Student: A tryptophan sits on a strand of this target, an AsnC family transcriptional regulator from Pseudomonadota. How does our nanobody approach it?

The target: MANATLADHVGLSPSACLRRVAKLRESGVIRKTVAVIDPALVGRPLTAVINLEFHRHGNRYRQDFIKKVRTLEAVRQCYLVTGEVTGVLVLHMRDMAEYTALCETLFDADDNIVWYRTYIATEILKDEVGVAL

The starting nanobody: QVQLQESGGGLVQPGGSLRLSCAASGSLSDDNIMGWYRQTPGNQRELVATISTEGITNYADSLKGRFTISRENAENTVYLQMNSLKPEDTAIYYCKYEQEIAEFAIRNYWGQGTQVTVSS

Predicted structure:
């Protein structure tokens, strides 16, 4: 979204919008600007949510897992959570063959993963990037 | 719970052979995947081979041809025949039992490992 368009949306002049955006980036409120793309239009129509449990807790026991999650493009979100589940991943993939390969890479050799369960999305009702301003 | 008992590891000279076995007991499923992974110090476990109850196998590319996985379903036992062993094959070999507890839900069990050492 261009600054002039954003300025109209929020009722600011273009120059005031530029100064406000610059302040937000300086403070770390805005970390980066990205394009929002429909995954199906780029050939990644398969969306899955994966729940998992780790044996050992603490980041020192899952450094390789964290590295893989951060580098694999199909992994769009990963959360460490409270409760019986330890982690939740959101994936956008081309097909089930990619899903199988990702499970082998992410989970099957990792002795710190007790179990994982995959939920294949049949319909995406809301999929919004970022936070509401 | 599933318990895994590995055996067949040991010391062997280069070019030699070993046969690993792993027997599963406890709360077993009719449909599962058993397999072998190996680990050297400072590295993650790596796939060696897996086999389903239907006999579908999957091998690490670099090991196909030298290693053969097989299973005996009546005894819930998996075997790894390792031929033409090289010093690079030295590792702890772990049995894995992979249980599908529901569609798309996988629970993992690992054995304690058996040491394979290839040296002259």
């Amino acid at each position: 979204m261009a600054n002039a368009t954003l300025a109209d949306h929020v009722g600011l002049s273009p120059s005031a919008c530029l100064r406000r955006v610059a302040k937000l980036r300086e403070s770390g409120v805005i970390r980066k600007t990205v394009a929002v793309i429909d995954p199906a239009l780029v050939g990644r129509p398969l969306t899955a949510v994966i729940n998992l449990e780790f044996h050992r807790h603490g980041n020192r026991y899952r450094q390789d897992f964290i590295k893989k999650v951060r580098t694999l493009e199909a992994v769009r979100q990963c959360y460490l959570v409270t409760g019986e589940v330890t982690g939740v991943l959101v994936l956008h993939m081309r097909d089930m063959a990619e899903y199988t390969a990702l499970c082998e890479t992410l989970f099957d050799a990792d002795d710190n993963i007790v179990w994982y369960r995959t939920y294949i999305a049949t319909e995406i009702l809301k999929d919004e990037v970022g936070v509401a301003l | 719970q599933v318990q895994l008992q590995e055996s067949g590891g040991g010391l062997v000279q280069p070019g030699g052979s070993l046969r690993l076995s792993c027997a599963a007991s406890g709360s077993l499923s009719d449909d599962n995947i058993m397999g072998w992974y190996r680990q050297t110090p400072g590295n993650q476990r790596e796939l060696v081979a897996t086999i389903s109850t239907e006999g579908i196998t999957n091998y690490a590319d670099s090991l196909k041809g030298r290693f053969t996985i097989s299973r005996e379903n009546a005894e819930n036992t998996v075997y790894l025949q390792m031929n033409s062993l090289k010093p690079e094959d030295t590792a702890i070999y772990y049995c894995k039992y992979e249980q599908e507890i529901a569609e798309f839900a996988i629970r993992n069990y690992w054995g304690q490992g058996t040491q394979v050492t290839v040296s002259s």

Tutor: Numbering each chain sequentially, that is W115. The binder's CDR3 pairs backbone to backbone with target strand residues V114, Y116 and T118, while its framework meets target D64, K68 and the D108–D111 loop. Structures and outcomes here are all computed, and none reflects a measured affinity.

Student: What does the binder change K96Y/R107Y do?

Tutor: It comes out far behind in the prediction. Binder K96 hydrogen-bonded to target D108's backbone, and binder R107 lay against target W115. With both positive side chains replaced, no reliable pose emerges.

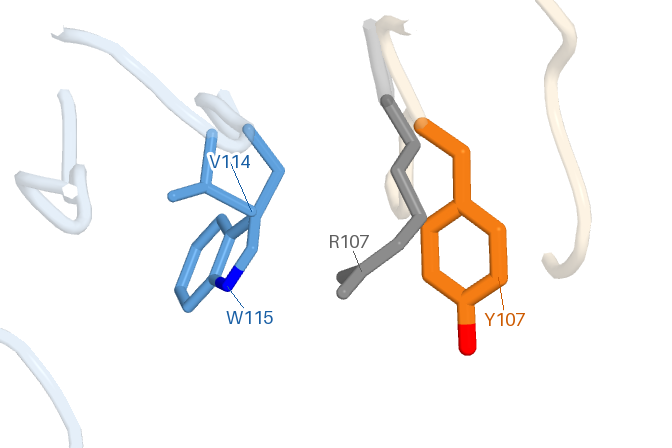
R107Y near target V114 and W115, with old side chain gray, new orange and target blue. The close-ups each come from a single predicted structure, whose polar contacts are dashed; some don't hold up in repeat predictions, and the text doesn't count them.

Student: And F104N/I106M?

Tutor: Predicted affinity is much lower, and placement is uncertain. Binder F104 touched target M96 and T118, and binder I106 rested on target Y116. Polar asparagine may suit that largely greasy surface poorly, though methionine could also be responsible.

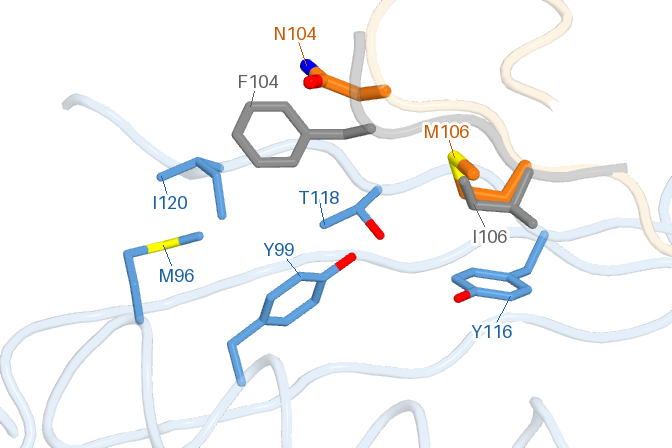
F104N/I106M near target M96, Y116 and T118.

Student: What about A105E/I106L?

Tutor: It underperforms badly in silico. The glutamate adds a salt bridge to target R117, and leucine keeps isoleucine's contacts with target Y116. Binder N108 loses a hydrogen bond to target I113's backbone, but that hardly explains so large a drop.

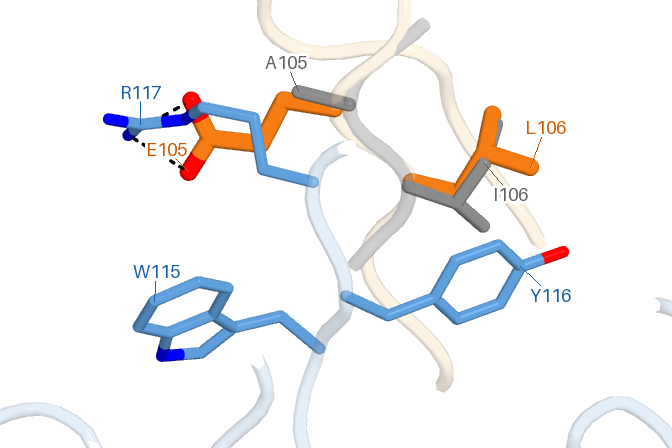
A105E/I106L near target Y116 and R117.

Student: How does I101Y/R107L fare?

Tutor: It is predicted to destabilize the complex. The pose shifts, with binder L107 meeting target R117 where arginine met target W115. Binder I101 only grazed target R117, and tyrosine finds no lasting partner.

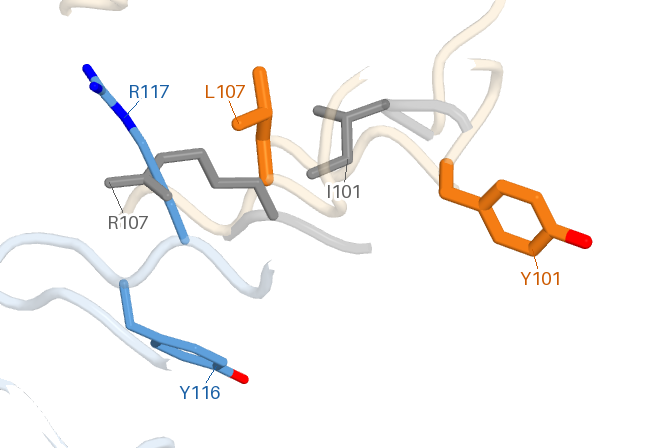
I101Y/R107L near target Y116 and R117.

Student: And I101Y paired with K96H?

Tutor: That falls far behind in the prediction, without a dependable pose. Histidine is shorter than lysine and mostly neutral, so it may serve target D108 poorly, but the tyrosine's share is unknown.

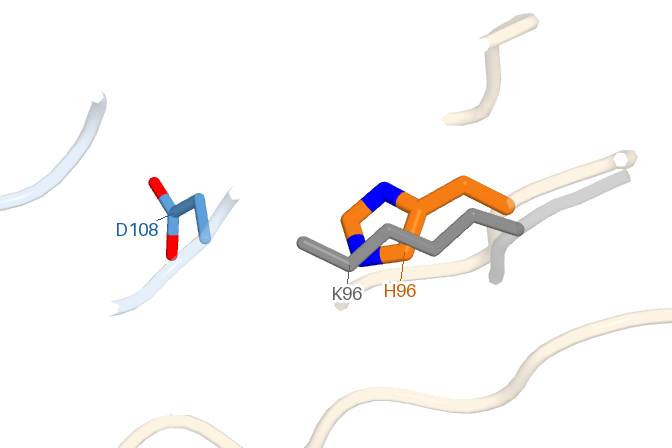
K96H near target D108.

Student: What happens with R107Y/N108G?

Tutor: Predicted affinity drops sharply, and the binder cannot be placed confidently. Its R107 leaned on target W115, while its N108 bonded to the backbone of target I113 and V114. Glycine might loosen that pairing, or tyrosine might replace arginine badly.

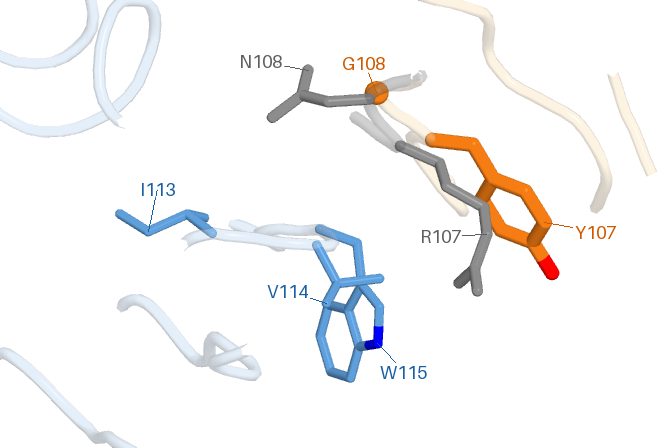
R107Y/N108G near target I113, V114 and W115.

Student: Suppose we take F104G/A105G.

Tutor: The prediction is about level, so the starting design remains the incumbent. The glycines only brush target Y116 and R117, and the bond to target I113 goes. However, binder I101 now packs against target W115, and binder A102 gains a backbone hydrogen bond to target R117, which may compensate.

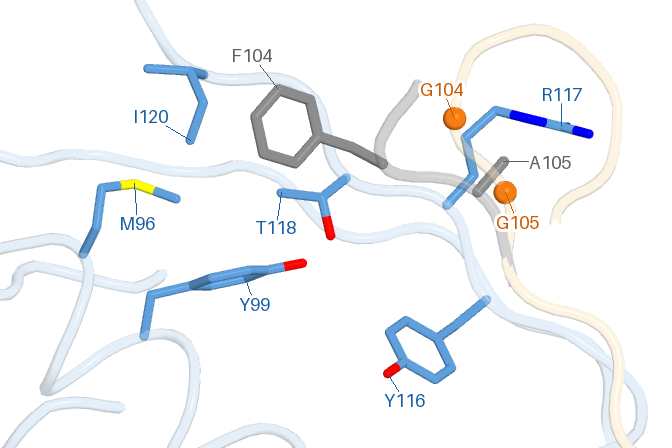
F104G/A105G near target Y116, R117 and T118.

Student: What of K96F/F104L?

Tutor: It underperforms heavily in silico, with no trustworthy pose. Leucine keeps binder position 104 hydrophobic, whereas phenylalanine cannot donate lysine's hydrogen bond to target D108. Every variant replacing binder K96 has fared this way, though always with a second change.

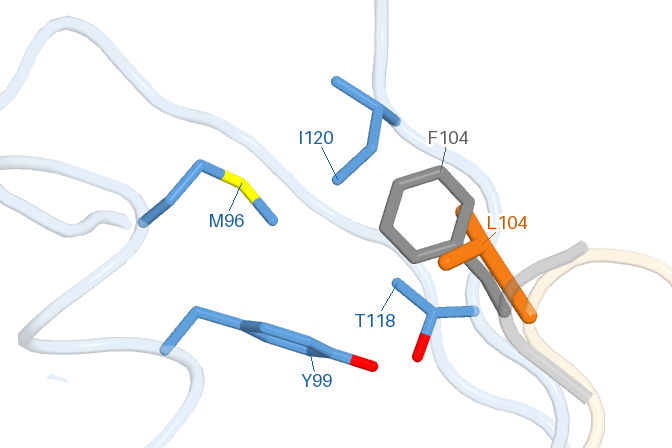
F104L near target M96, Y99, T118 and I120.

Student: And F104L with A105Y?

Tutor: This comes out ahead in the prediction and becomes the incumbent. Binder L104 keeps the backbone bond to target T118 and trades target M96 for I120. Binder Y105 spans target W115 and R117, where alanine reached only the arginine. Both offer broad surfaces for a ring, though credit belongs to the pair.

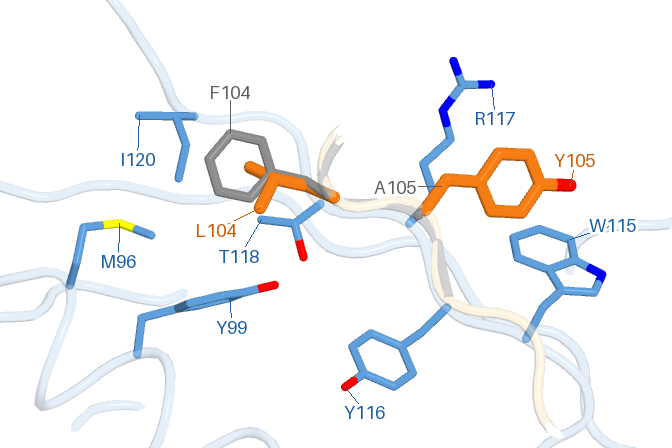
F104L/A105Y near target W115, R117, T118 and I120.

Student: From there, I106Y/N108H?

Tutor: Predicted affinity is higher, and both changes carry forward. Binder Y106 preserves the packing and backbone bond with target Y116. Binder H108 still pairs with target V114 and adds packing against target F107 and Y116. Rings plausibly suit this aromatic patch.

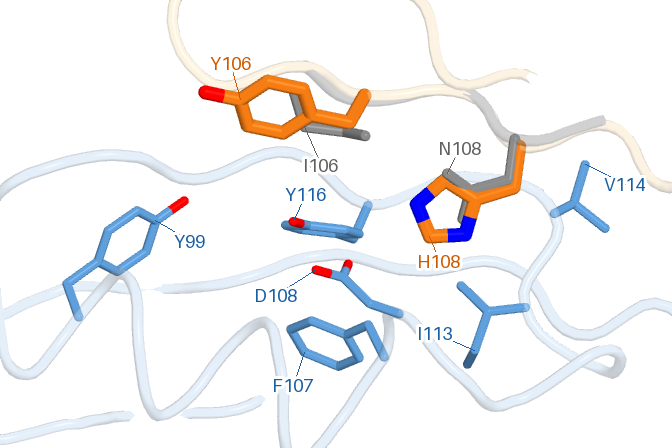
I106Y/N108H near target F107, V114 and Y116.

Student: How about L104I/Y105D?

Tutor: It is predicted to destabilize the complex severely, leaving no clear pose. Aspartate removes the ring lying on target W115 and R117, and isoleucine reshapes the side chain against target T118 and I120. Neither acid tried at binder position 105 has come with a gain, despite the nearby arginine.

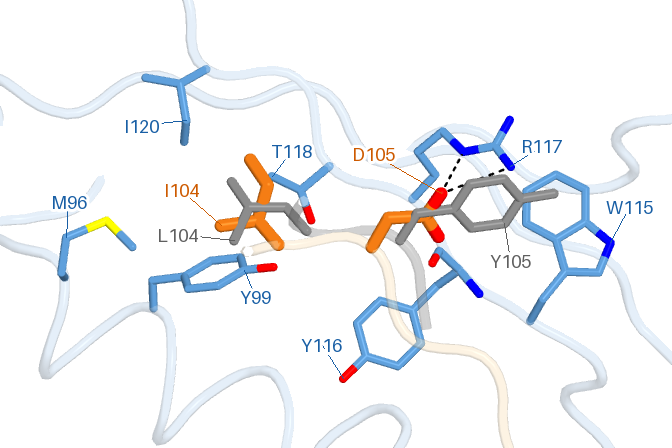
L104I/Y105D near target W115, R117, T118 and I120.

Student: And L104E/Y106L?

Tutor: The prediction puts it far behind, its placement unresolved. Glutamate would bring charge beside target I120, probably at a cost, while leucine removes the ring against target Y116.

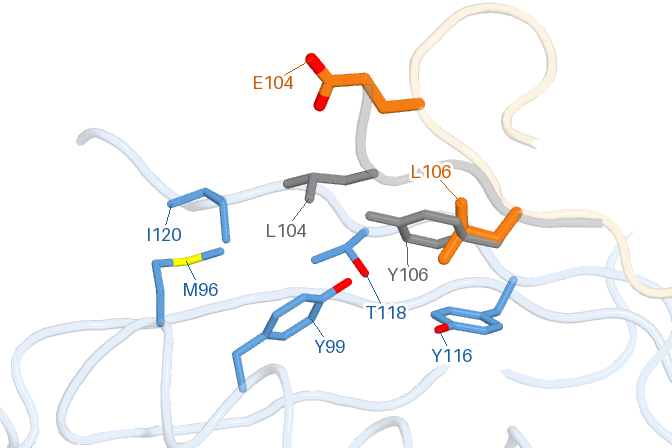
L104E/Y106L near target Y116, T118 and I120.

Student: What if we restore two starting residues with L104F/H108N?

Tutor: It underperforms the incumbent in silico. Binder F104 touches target M96, Y99 and T118 but misses I120. Binder N108 keeps its backbone bond but lacks histidine's packing on target F107 and Y116. A salt bridge that binder K96 makes with target D108 in the incumbent also disappears.

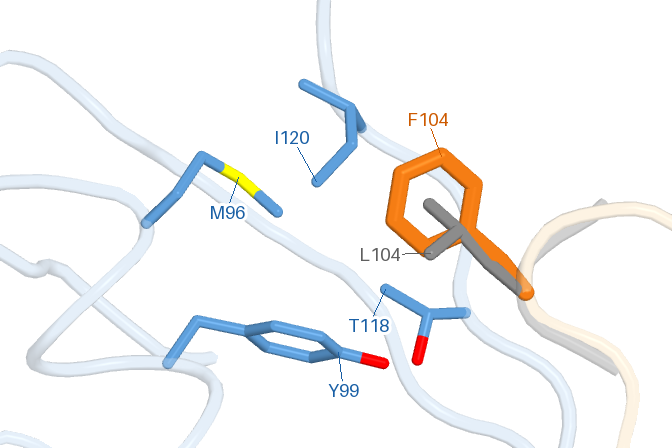
L104F near target M96, Y99, T118 and I120.

Student: What does L104I/Y105F give?

Tutor: Much lower predicted affinity and no convincing pose, although both changes look mild. Both steps with isoleucine at binder position 104 end this way, so its branching near the backbone may fit poorly by target T118. Losing tyrosine's hydroxyl could matter too.

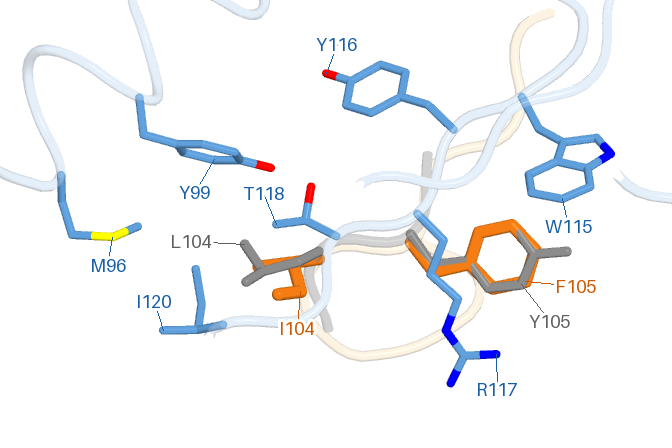
L104I/Y105F near target W115, R117, T118 and I120.

Student: And D31I/E98Q?

Tutor: It outperforms the incumbent in silico and takes its place. Binder E98 sat near target D108, negative against negative, whereas neutral glutamine lightly touches target D108 and Y116. Relieved repulsion is a likely reason. Binder position 31, in CDR1, makes no persistent contact either way, but may still contribute.

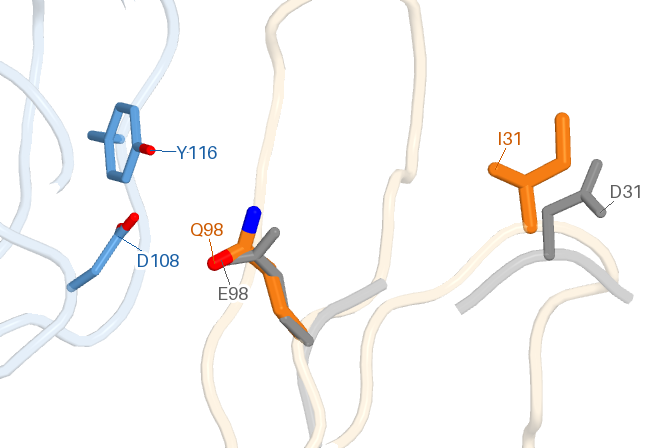
D31I/E98Q near target D108 and Y116.

Student: What about N32D/Y105G?

Tutor: Predicted affinity is essentially unchanged, so the incumbent stays. Binder position 32 has no stable contact before or after. Glycine gives up the ring's packing on target W115 and R117, but binder A102 moves against that arginine. Apparently the loop can compensate for the ring.

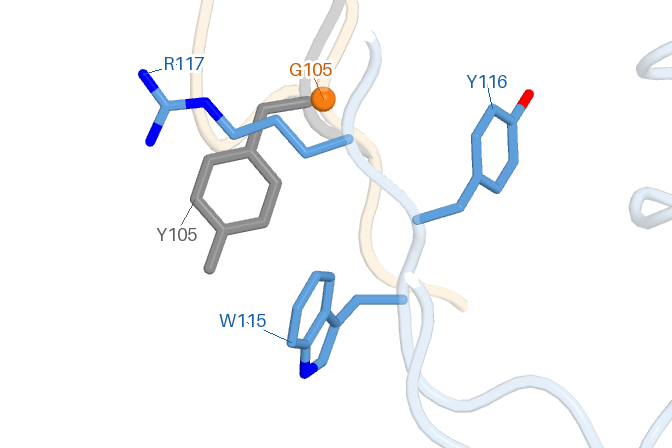
Y105G near target W115, Y116 and R117.

Student: And L104M/Y106R?

Tutor: That comes out behind in the prediction. Methionine matches leucine's contacts with target Y99, T118 and I120, and arginine keeps tyrosine's while adding a hydrogen bond to target Y116. The contacts leave the decline unexplained.

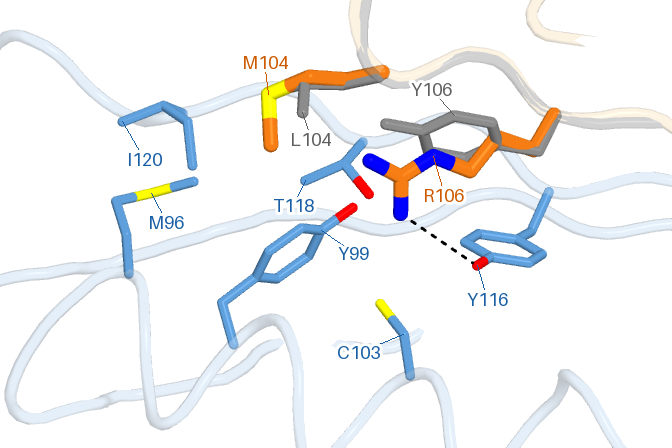
L104M/Y106R near target Y99, Y116, T118 and I120.

Student: Which design is best overall?

Tutor: The one carrying D31I/E98Q/F104L/A105Y/I106Y/N108H, which is far ahead of the start in the prediction and has a confidently modelled interface.

Its sequence: QVQLQESGGGLVQPGGSLRLSCAASGSLSDINIMGWYRQTPGNQRELVATISTEGITNYADSLKGRFTISRENAENTVYLQMNSLKPEDTAIYYCKYQQEIAELYYRHYWGQGTQVTVSS

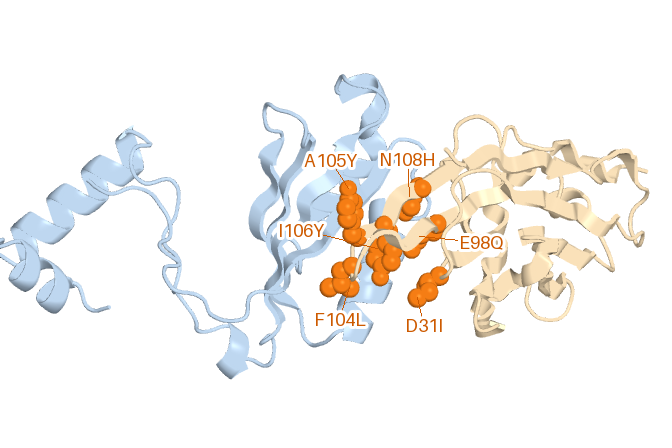
The final complex, target pale blue and binder pale orange, with changed side chains as orange spheres.

Student: So what does this target want?

Tutor: The predictions favor a CDR3 whose positions 104, 106 and 108 pair with the backbone of target T118, Y116 and V114. Among side chains, they favor leucine at 104 against target Y99, T118 and I120, and tyrosine at 106 with histidine at 108 on the aromatic patch around target Y116. Tyrosine at 105 covers target W115 and R117, though glycine is tolerated.

They also favor keeping binder R107 on target W115, and binder K96 with a neutral residue at 98 beside target D108. The framework was never varied: its Y37, R45 and W110 meet the target's acidic loop, and its Q44 meets target D64 and K68.

Designs fare worse in the predictions with isoleucine, asparagine or glutamate at binder 104, acids at 105, leucine at 106, or replacements for K96 or R107. Since every step makes two changes, these preferences remain inferences.